# Reshaping a nanobody against the CriC carrier domain

Our target was the carrier domain of the nonribosomal peptide synthetase CriC from Aspergillus cristatus.

Target sequence: SGPLTIDQTIIKGLQQVLGISQSEINMKDSAVFQGVHSLAAARLSTFCRHHGYNVSVESILTEPSLHALVEKNRHET

Starting nanobody, numbered sequentially along the chain: EVQLVESGGGLVQAGESLRLSCAASGSISDAILAGWYRQPPGKQREGVAAILSGGYLHYAESVKGRFAISKANAKNTVYLQMNSLRPEDTAVYYCKVMKGGLAYWGQGTQVTVSS

Folding the sequences together gives this model.
Amino acid sequence: SGPLTIDQTIIKGLQQVLGISQSEINMKDSAVFQGVHSLAAARLSTFCRHHGYNVSVESILTEPSLHALVEKNRHET
Amino acid sequence: EVQLVESGGGLVQAGESLRLSCAASGSISDAILAGWYRQPPGKQREGVAAILSGGYLHYAESVKGRFAISKANAKNTVYLQMNSLRPEDTAVYYCKVMKGGLAYWGQGTQVTVSS
Repeated sequence: SGPLTIDQTIIKGLQQVLGISQSEINMKDSAVFQGVHSLAAARLSTFCRHHGYNVSVESILTEPSLHALVEKNRHET
Repeated sequence: EVQLVESGGGLVQAGESLRLSCAASGSISDAILAGWYRQPPGKQREGVAAILSGGYLHYAESVKGRFAISKANAKNTVYLQMNSLRPEDTAVYYCKVMKGGLAYWGQGTQVTVSS
């Protein structure tokens, strides 16, 4: 159907970058708790850009939760 | 391959402390992440505390100031010091280590905090 939303993009990116299933992802946890560190953060950022979202490596590593990461990027253009 | 065994769980009263240990069967000095996660009754597993490569510490907001994570590379062991325990800290606590592109999990240790 349509293009992915920001939250769908981040979830799918985590699955591809880390090789984990969606059931292993808790949106209340930070990307860091999911195992995202240095190279994985760059790969996730690149994945998001390919789907039209400019999600910075800094935000991936510093936002307190995936929910917060989604909300920060929902309003950026 | 790495096997992880947690210990130190138990039943305590609110306000008391516990120290959890996670013994690894191999080196953890090169792990990109070593950490503690918990699954409260009827809830999804959630992150508690982690040590990232470079020595950076990461804590869930709900445990900051009460819990402290550390590791002893010479003993291949990760620790979680849990102070000022609350009933909402009740959960099965799991150790996780990520290295070599893989994630390894322990079987868990029960922590129960009564009021």

Every structure and effect here was computed, and none was confirmed by experiment.

## 1. L33Y/K96Q

We began with L33Y/K96Q, which was predicted to bind worse than the starting design, our baseline. The binder's Leu33, in CDR1, had grazed target Val32 and Gly35, while its Lys96, in CDR3, lay beside target Phe33 and Gln34. The variant could not be placed reliably, so the contacts offered no explanation.

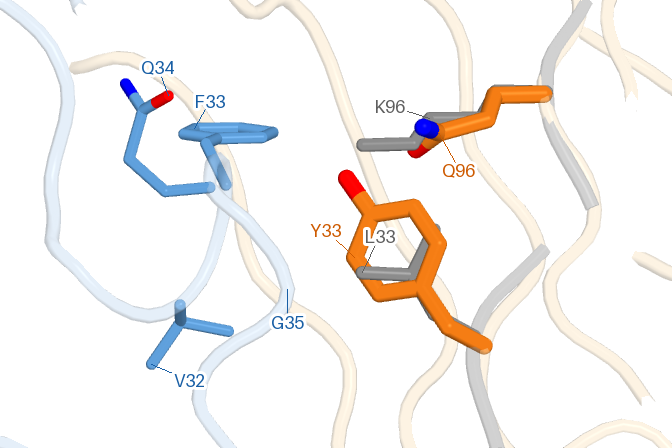
L33Y/K96Q overlaid on the baseline pose, with old side chains gray, new ones orange, and target Val32, Phe33, Gln34 and Gly35 blue. Throughout, dashed lines are the polar contacts of just the one model drawn; the text counts only contacts that most of the models share.

## 2. L33E/Y59L

With L33E/Y59L, predicted affinity was far lower, and no dependable pose emerged. Glutamate may have been costly to bury near the target's nonpolar Val32. But the binder also gave up Tyr59, a CDR2 residue that had brushed target Phe33, so either substitution could have been responsible.

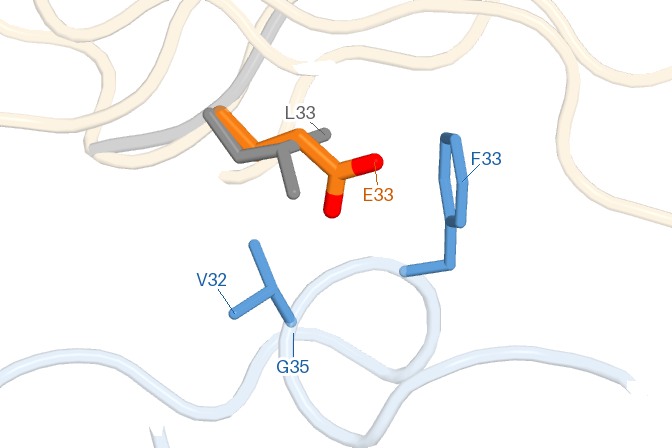
L33E overlaid on the baseline pose beside target Val32, Phe33 and Gly35.

## 3. H58V/K96R

Next came H58V/K96R, predicted to be deleterious. In CDR2, valine preserved His58's packing against target Val32 and Phe33 but could not replace its hydrogen bond to target Ser30. The binder's new Arg96 formed a salt bridge with target Glu24, which apparently did not cover the pair's costs.

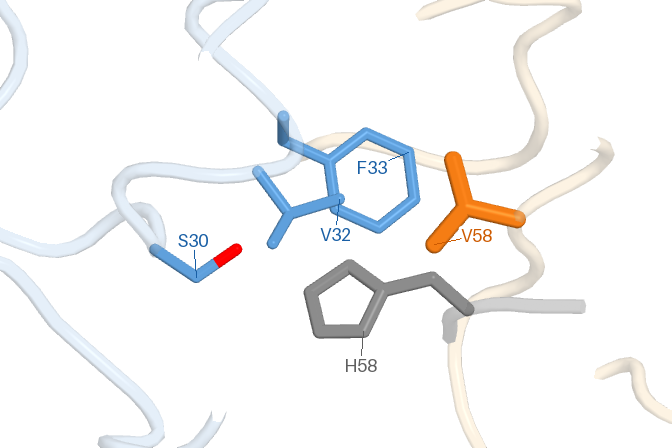
H58V with target Ser30, Val32 and Phe33.

## 4. A50L/H58N

A50L/H58N was predicted to bind far worse. Both original CDR2 residues had rested against target Phe33, and the variant had no trustworthy placement. Leucine may have crowded the space that alanine left for that ring, while asparagine offered less packing surface than histidine.

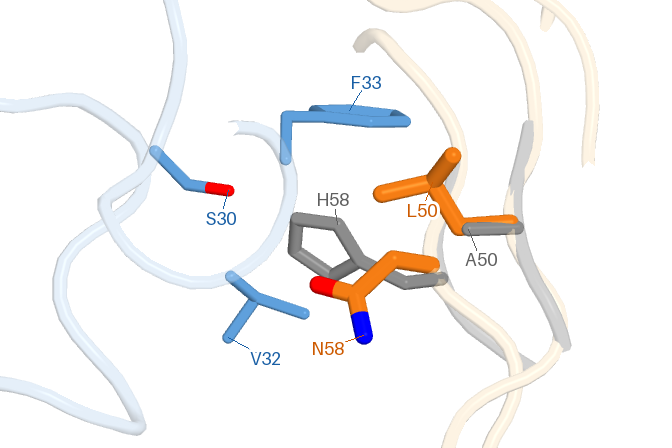
A50L/H58N overlaid on the baseline pose near target Ser30, Val32 and Phe33.

## 5. S53E/A103N

For S53E/A103N, predicted affinity was higher. Neither position had made a steady contact before. Now Glu53 in CDR2 grazed target His37, while Asn103 in CDR3 packed against target Glu24 and hydrogen-bonded to its side chain and backbone, a role suited to an amide that both donates and accepts. Binder Lys96 also gained a hydrogen bond to the backbone of target Phe33. This variant became the baseline.

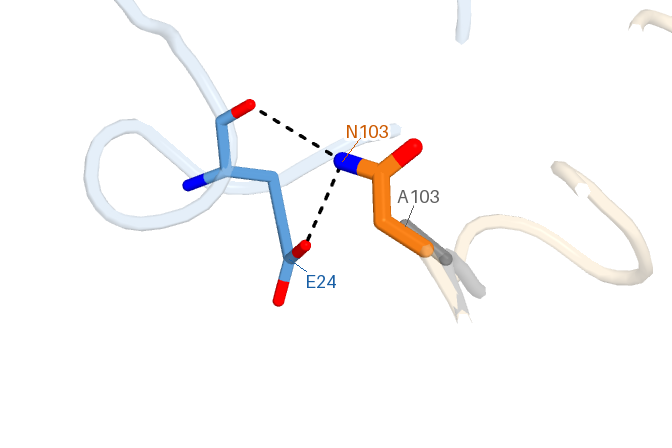
A103N beside target Glu24, with the old binder overlaid on the new pose.

## 6. L33H/N103Y

L33H/N103Y was predicted to bind worse. The binder's His33 and Tyr103 found hydrogen bonds to the target backbone at Val32 and Gly35, respectively. In exchange, it lost Leu33's packing against target Phe33 and Gly35, Asn103's network with target Glu24, and Lys96's hydrogen bond. The new bonds seemed worth less than those they displaced.

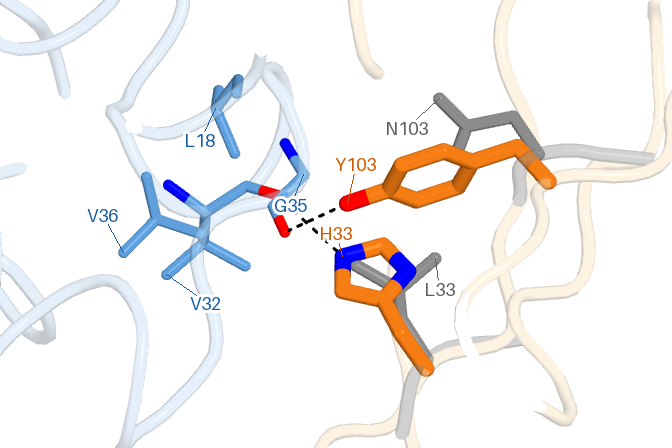
L33H/N103Y with target Leu18, Val32, Gly35 and Val36, the old binder overlaid on the new pose.

## 7. L52G/G101R

L52G/G101R was predicted to be neutral, and the baseline stayed. Glycine removed CDR2's Leu52 from target Val32, Gly35 and His37, and Arg101 in CDR3 approached the like charge of target Arg43. Why was there no penalty? Perhaps a shift in pose compensated, since binder Ile32 reached target His37, and framework Gln44 and Arg45 reached target Asn26.

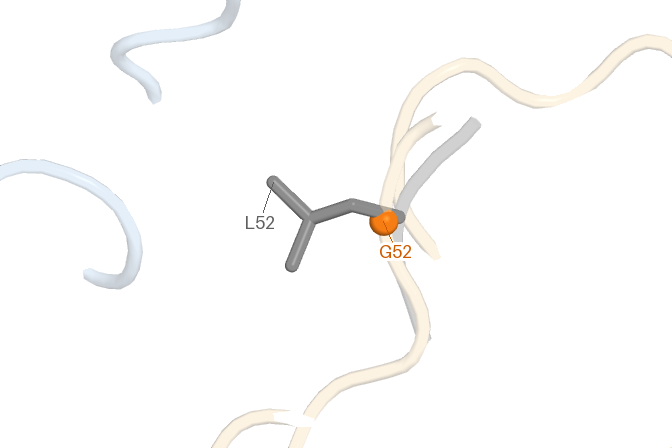
L52G, with the old binder overlaid on the new pose and no target residue near enough to draw.

## 8. A50Y/H58Y

Predicted affinity was far lower for A50Y/H58Y. Two bulky rings replaced the binder residues that had cradled target Phe33, and the pose became uncertain. As with leucine earlier, crowding at position 50 was plausible, although His58 changed on both occasions.

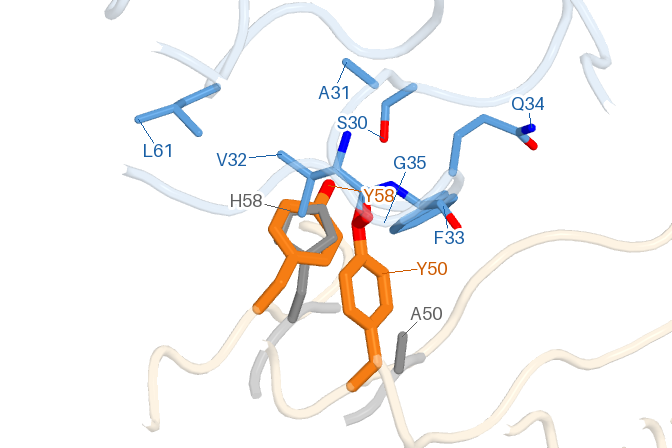
A50Y/H58Y with target Ser30 through Gly35 and Leu61.

## 9. Y56F/L102R

Y56F/L102R was predicted to be beneficial. In CDR2, Tyr56 had only skimmed target Val32, whereas Phe56 packed against target His37, perhaps settling more easily without the hydroxyl. In CDR3, Arg102 grazed target Glu24, as leucine had, and also Ile20; its charge may have complemented the glutamate, though no salt bridge appeared. Binder Met98 gained packing against target Ile20. Both substitutions were carried forward.

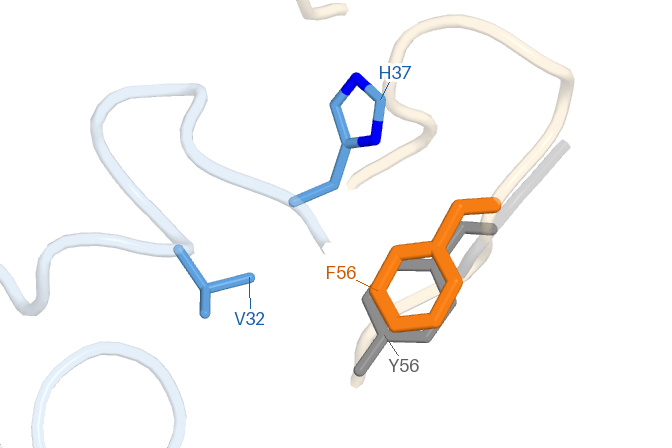
Y56F with target Val32 and His37.

## 10. L52T/N103S

We then came to L52T/N103S, predicted to bind worse. The binder's smaller, more polar Thr52 kept only a faint touch on target Val32, and Ser103, perhaps too short, let go of target Glu24. The pose shifted, adding contacts with target Asn26 and Ser30 but costing binder Met98 its packing against target Ile20 and Gln34.

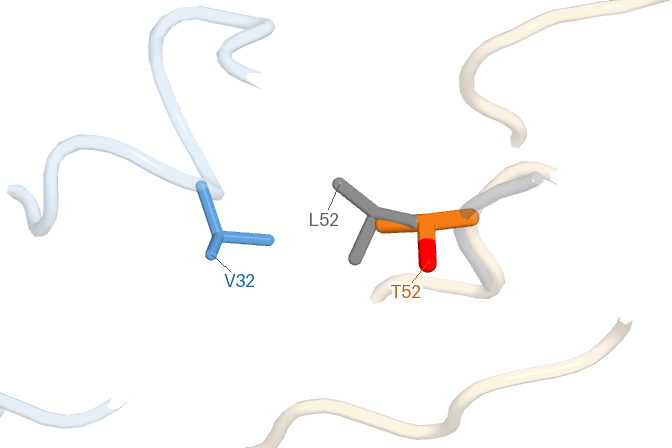
L52T beside target Val32, with the old binder overlaid on the new pose.

## 11. I32T/E53D

I32T/E53D lowered predicted affinity. Locally, little happened: Thr32 in CDR1 lost isoleucine's slight contact with target Leu18, and binder Asp53 grazed target His37 just as glutamate had. However, the binder's Leu33 came away from target Phe33 and Gly35, and its Met98 from target Ile20, suggesting an indirect cost.

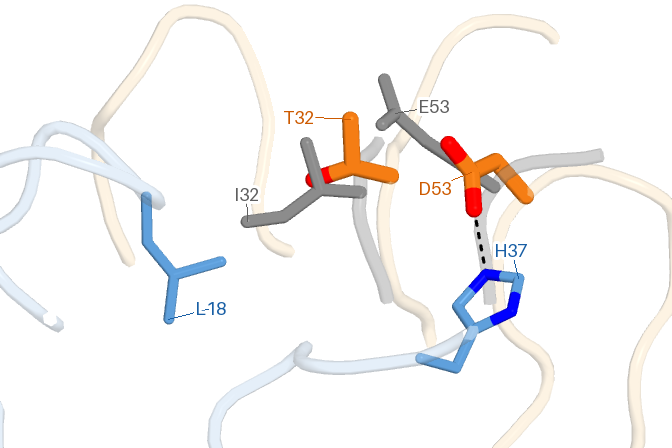
I32T/E53D with target Leu18 and His37.

## 12. S29A/E53S

S29A/E53S left predicted affinity about the same and was not kept. Position 29 in CDR1 had no steady contact either way, while the restored Ser53 hydrogen-bonded to target His37. Since the binder's Glu53 seemed dispensable, Asn103 was probably the main contributor in variant 5.

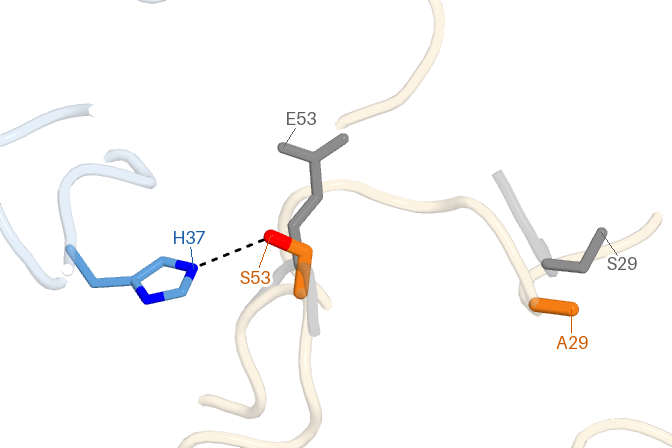
S29A/E53S with target His37.

## 13. L33I/N103D

L33I/N103D was predicted to be deleterious. Binder Asp103 lost the hold on target Glu24, plausibly because a hydrogen-bond donor had become a repelling negative charge. In a shifted pose, binder Ile33 traded target Phe33 for His37, while binder Leu52 lost target Gly35 and His37. Similar size did not guarantee similar contacts.

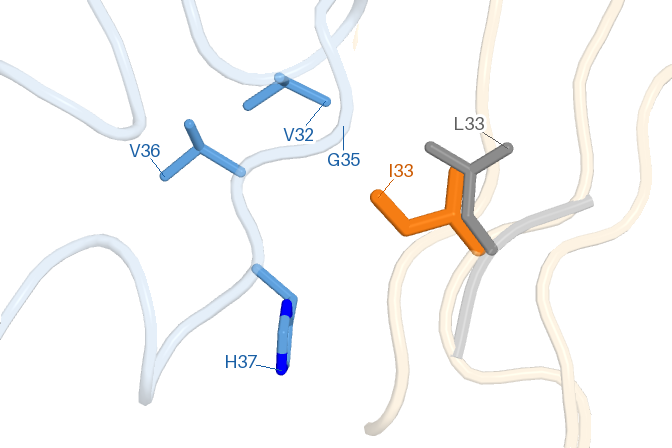
L33I with target Val32, Gly35, Val36 and His37, the old binder overlaid on the new pose.

## 14. L33H/N103R

With L33H/N103R, predicted affinity was lower. You might have expected arginine to pair with target Glu24, but it merely brushed target Leu18, and asparagine's hydrogen bonds were gone. Geometry seemed to matter beyond charge. The pose moved too, leaving binder His33 against target Val32 instead of Phe33 and Gly35.

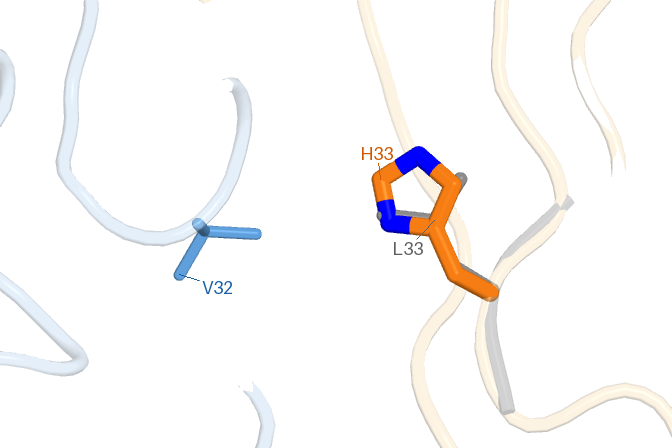
L33H beside target Val32, with the old binder overlaid on the new pose.

## 15. M98F/G101S

M98F/G101S was predicted to bind better. In CDR3, Met98 had lain against target Ile20 and Gln34; Phe98 instead covered Leu18 and Ile20, a nonpolar pair well suited to an aromatic ring. Where glycine had made only glancing contacts, binder Ser101 packed against target Gly19 and hydrogen-bonded to the backbone of target Leu18.

The binder's Asn103 lost its backbone-mediated bonds with target Glu24, but its Arg45 and His58 gained hydrogen bonds to target Asn26 and Ser30. Both substitutions entered the baseline.

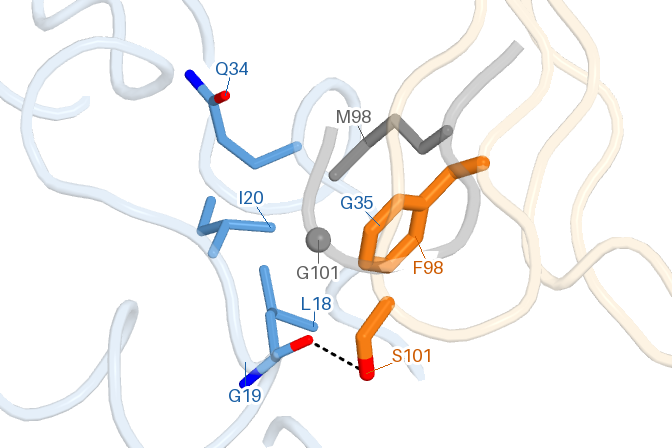
M98F/G101S with target Leu18, Gly19, Ile20, Gln34 and Gly35.

## 16. L33H/F98H

L33H/F98H was predicted to be strongly deleterious. The binder's His33 and His98 only grazed target Val32 and His37, abandoning the patches that leucine and phenylalanine had covered. The pose shifted, and binder Ala50 lost target Phe33. Polar rings were probably poor replacements on these nonpolar surfaces.

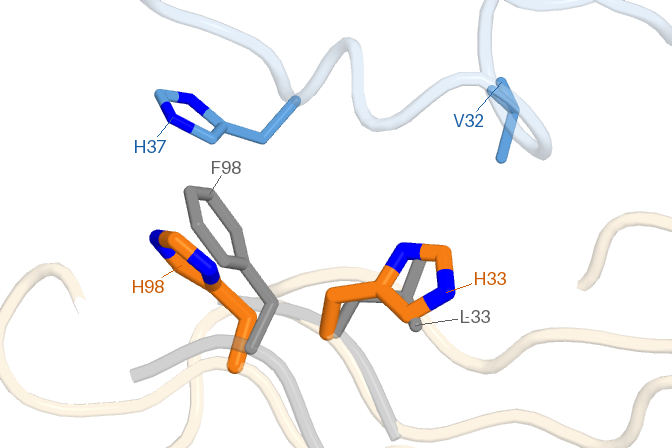
L33H/F98H with target Val32 and His37, the old binder overlaid on the new pose.

## 17. L33F/L52I

L33F/L52I was predicted to bind far worse. The binder's new phenylalanine met target Val32 and His37, while its Ile52 scarcely reached Val32. As the pose shifted, binder Ala50 and Lys96 lost target Phe33, and binder Phe98 lost target Leu18. Both substitutions preserved hydrophobicity, so shape was the likelier problem.

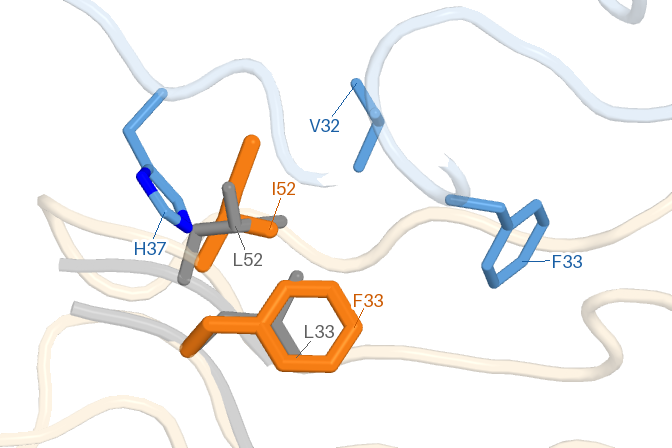
L33F/L52I with target Val32, Phe33 and His37, the old binder overlaid on the new pose.

## What the predictions favored

The best design was variant 15, which carried S53E/Y56F/M98F/G101S/L102R/A103N. It was predicted to bind far better than the start, with a confidently modelled interface.

Final sequence: EVQLVESGGGLVQAGESLRLSCAASGSISDAILAGWYRQPPGKQREGVAAILEGGFLHYAESVKGRFAISKANAKNTVYLQMNSLRPEDTAVYYCKVFKGSRNYWGQGTQVTVSS

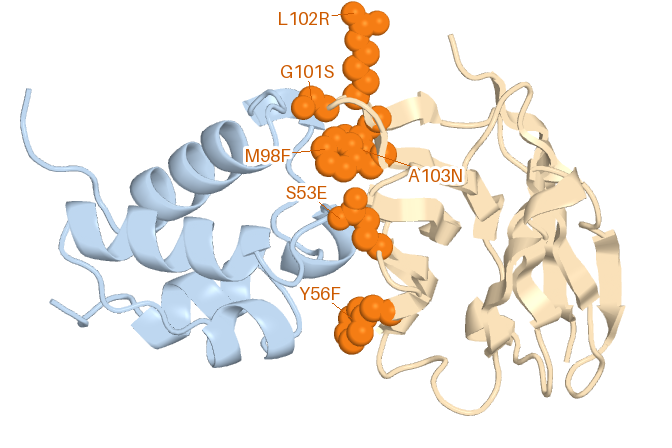
The final complex, with the target pale blue, the binder pale orange and the substituted side chains as orange spheres.

So what did this target want? The predictions favored a close fit around its Phe33, supplied by the binder's Leu33, small Ala50, His58, and framework Tyr37 and Ala60. Binder Tyr37 and Lys96 hydrogen-bonded to that residue's backbone. Next door, the binder's nonpolar Leu52 and Phe56 met target His37, while framework Gln44, Arg45 and Gly47 added hydrogen bonds to target Asn26 and Asp29.

In CDR3, the predictions favored aromatic Phe98 together with small, polar Ser101 against target Leu18 through Ile20, and a neutral amide at position 103 facing target Glu24. Substitutions always came in pairs, so these individual roles remained inferences.

The predictions disfavored every variant that replaced the binder's Leu33, Asn103, His58 or Lys96, or enlarged its Ala50. Above all, they argued against adding bulk around target Phe33 and against trading the nonpolar packing of binder positions 33 and 98 for polar side chains.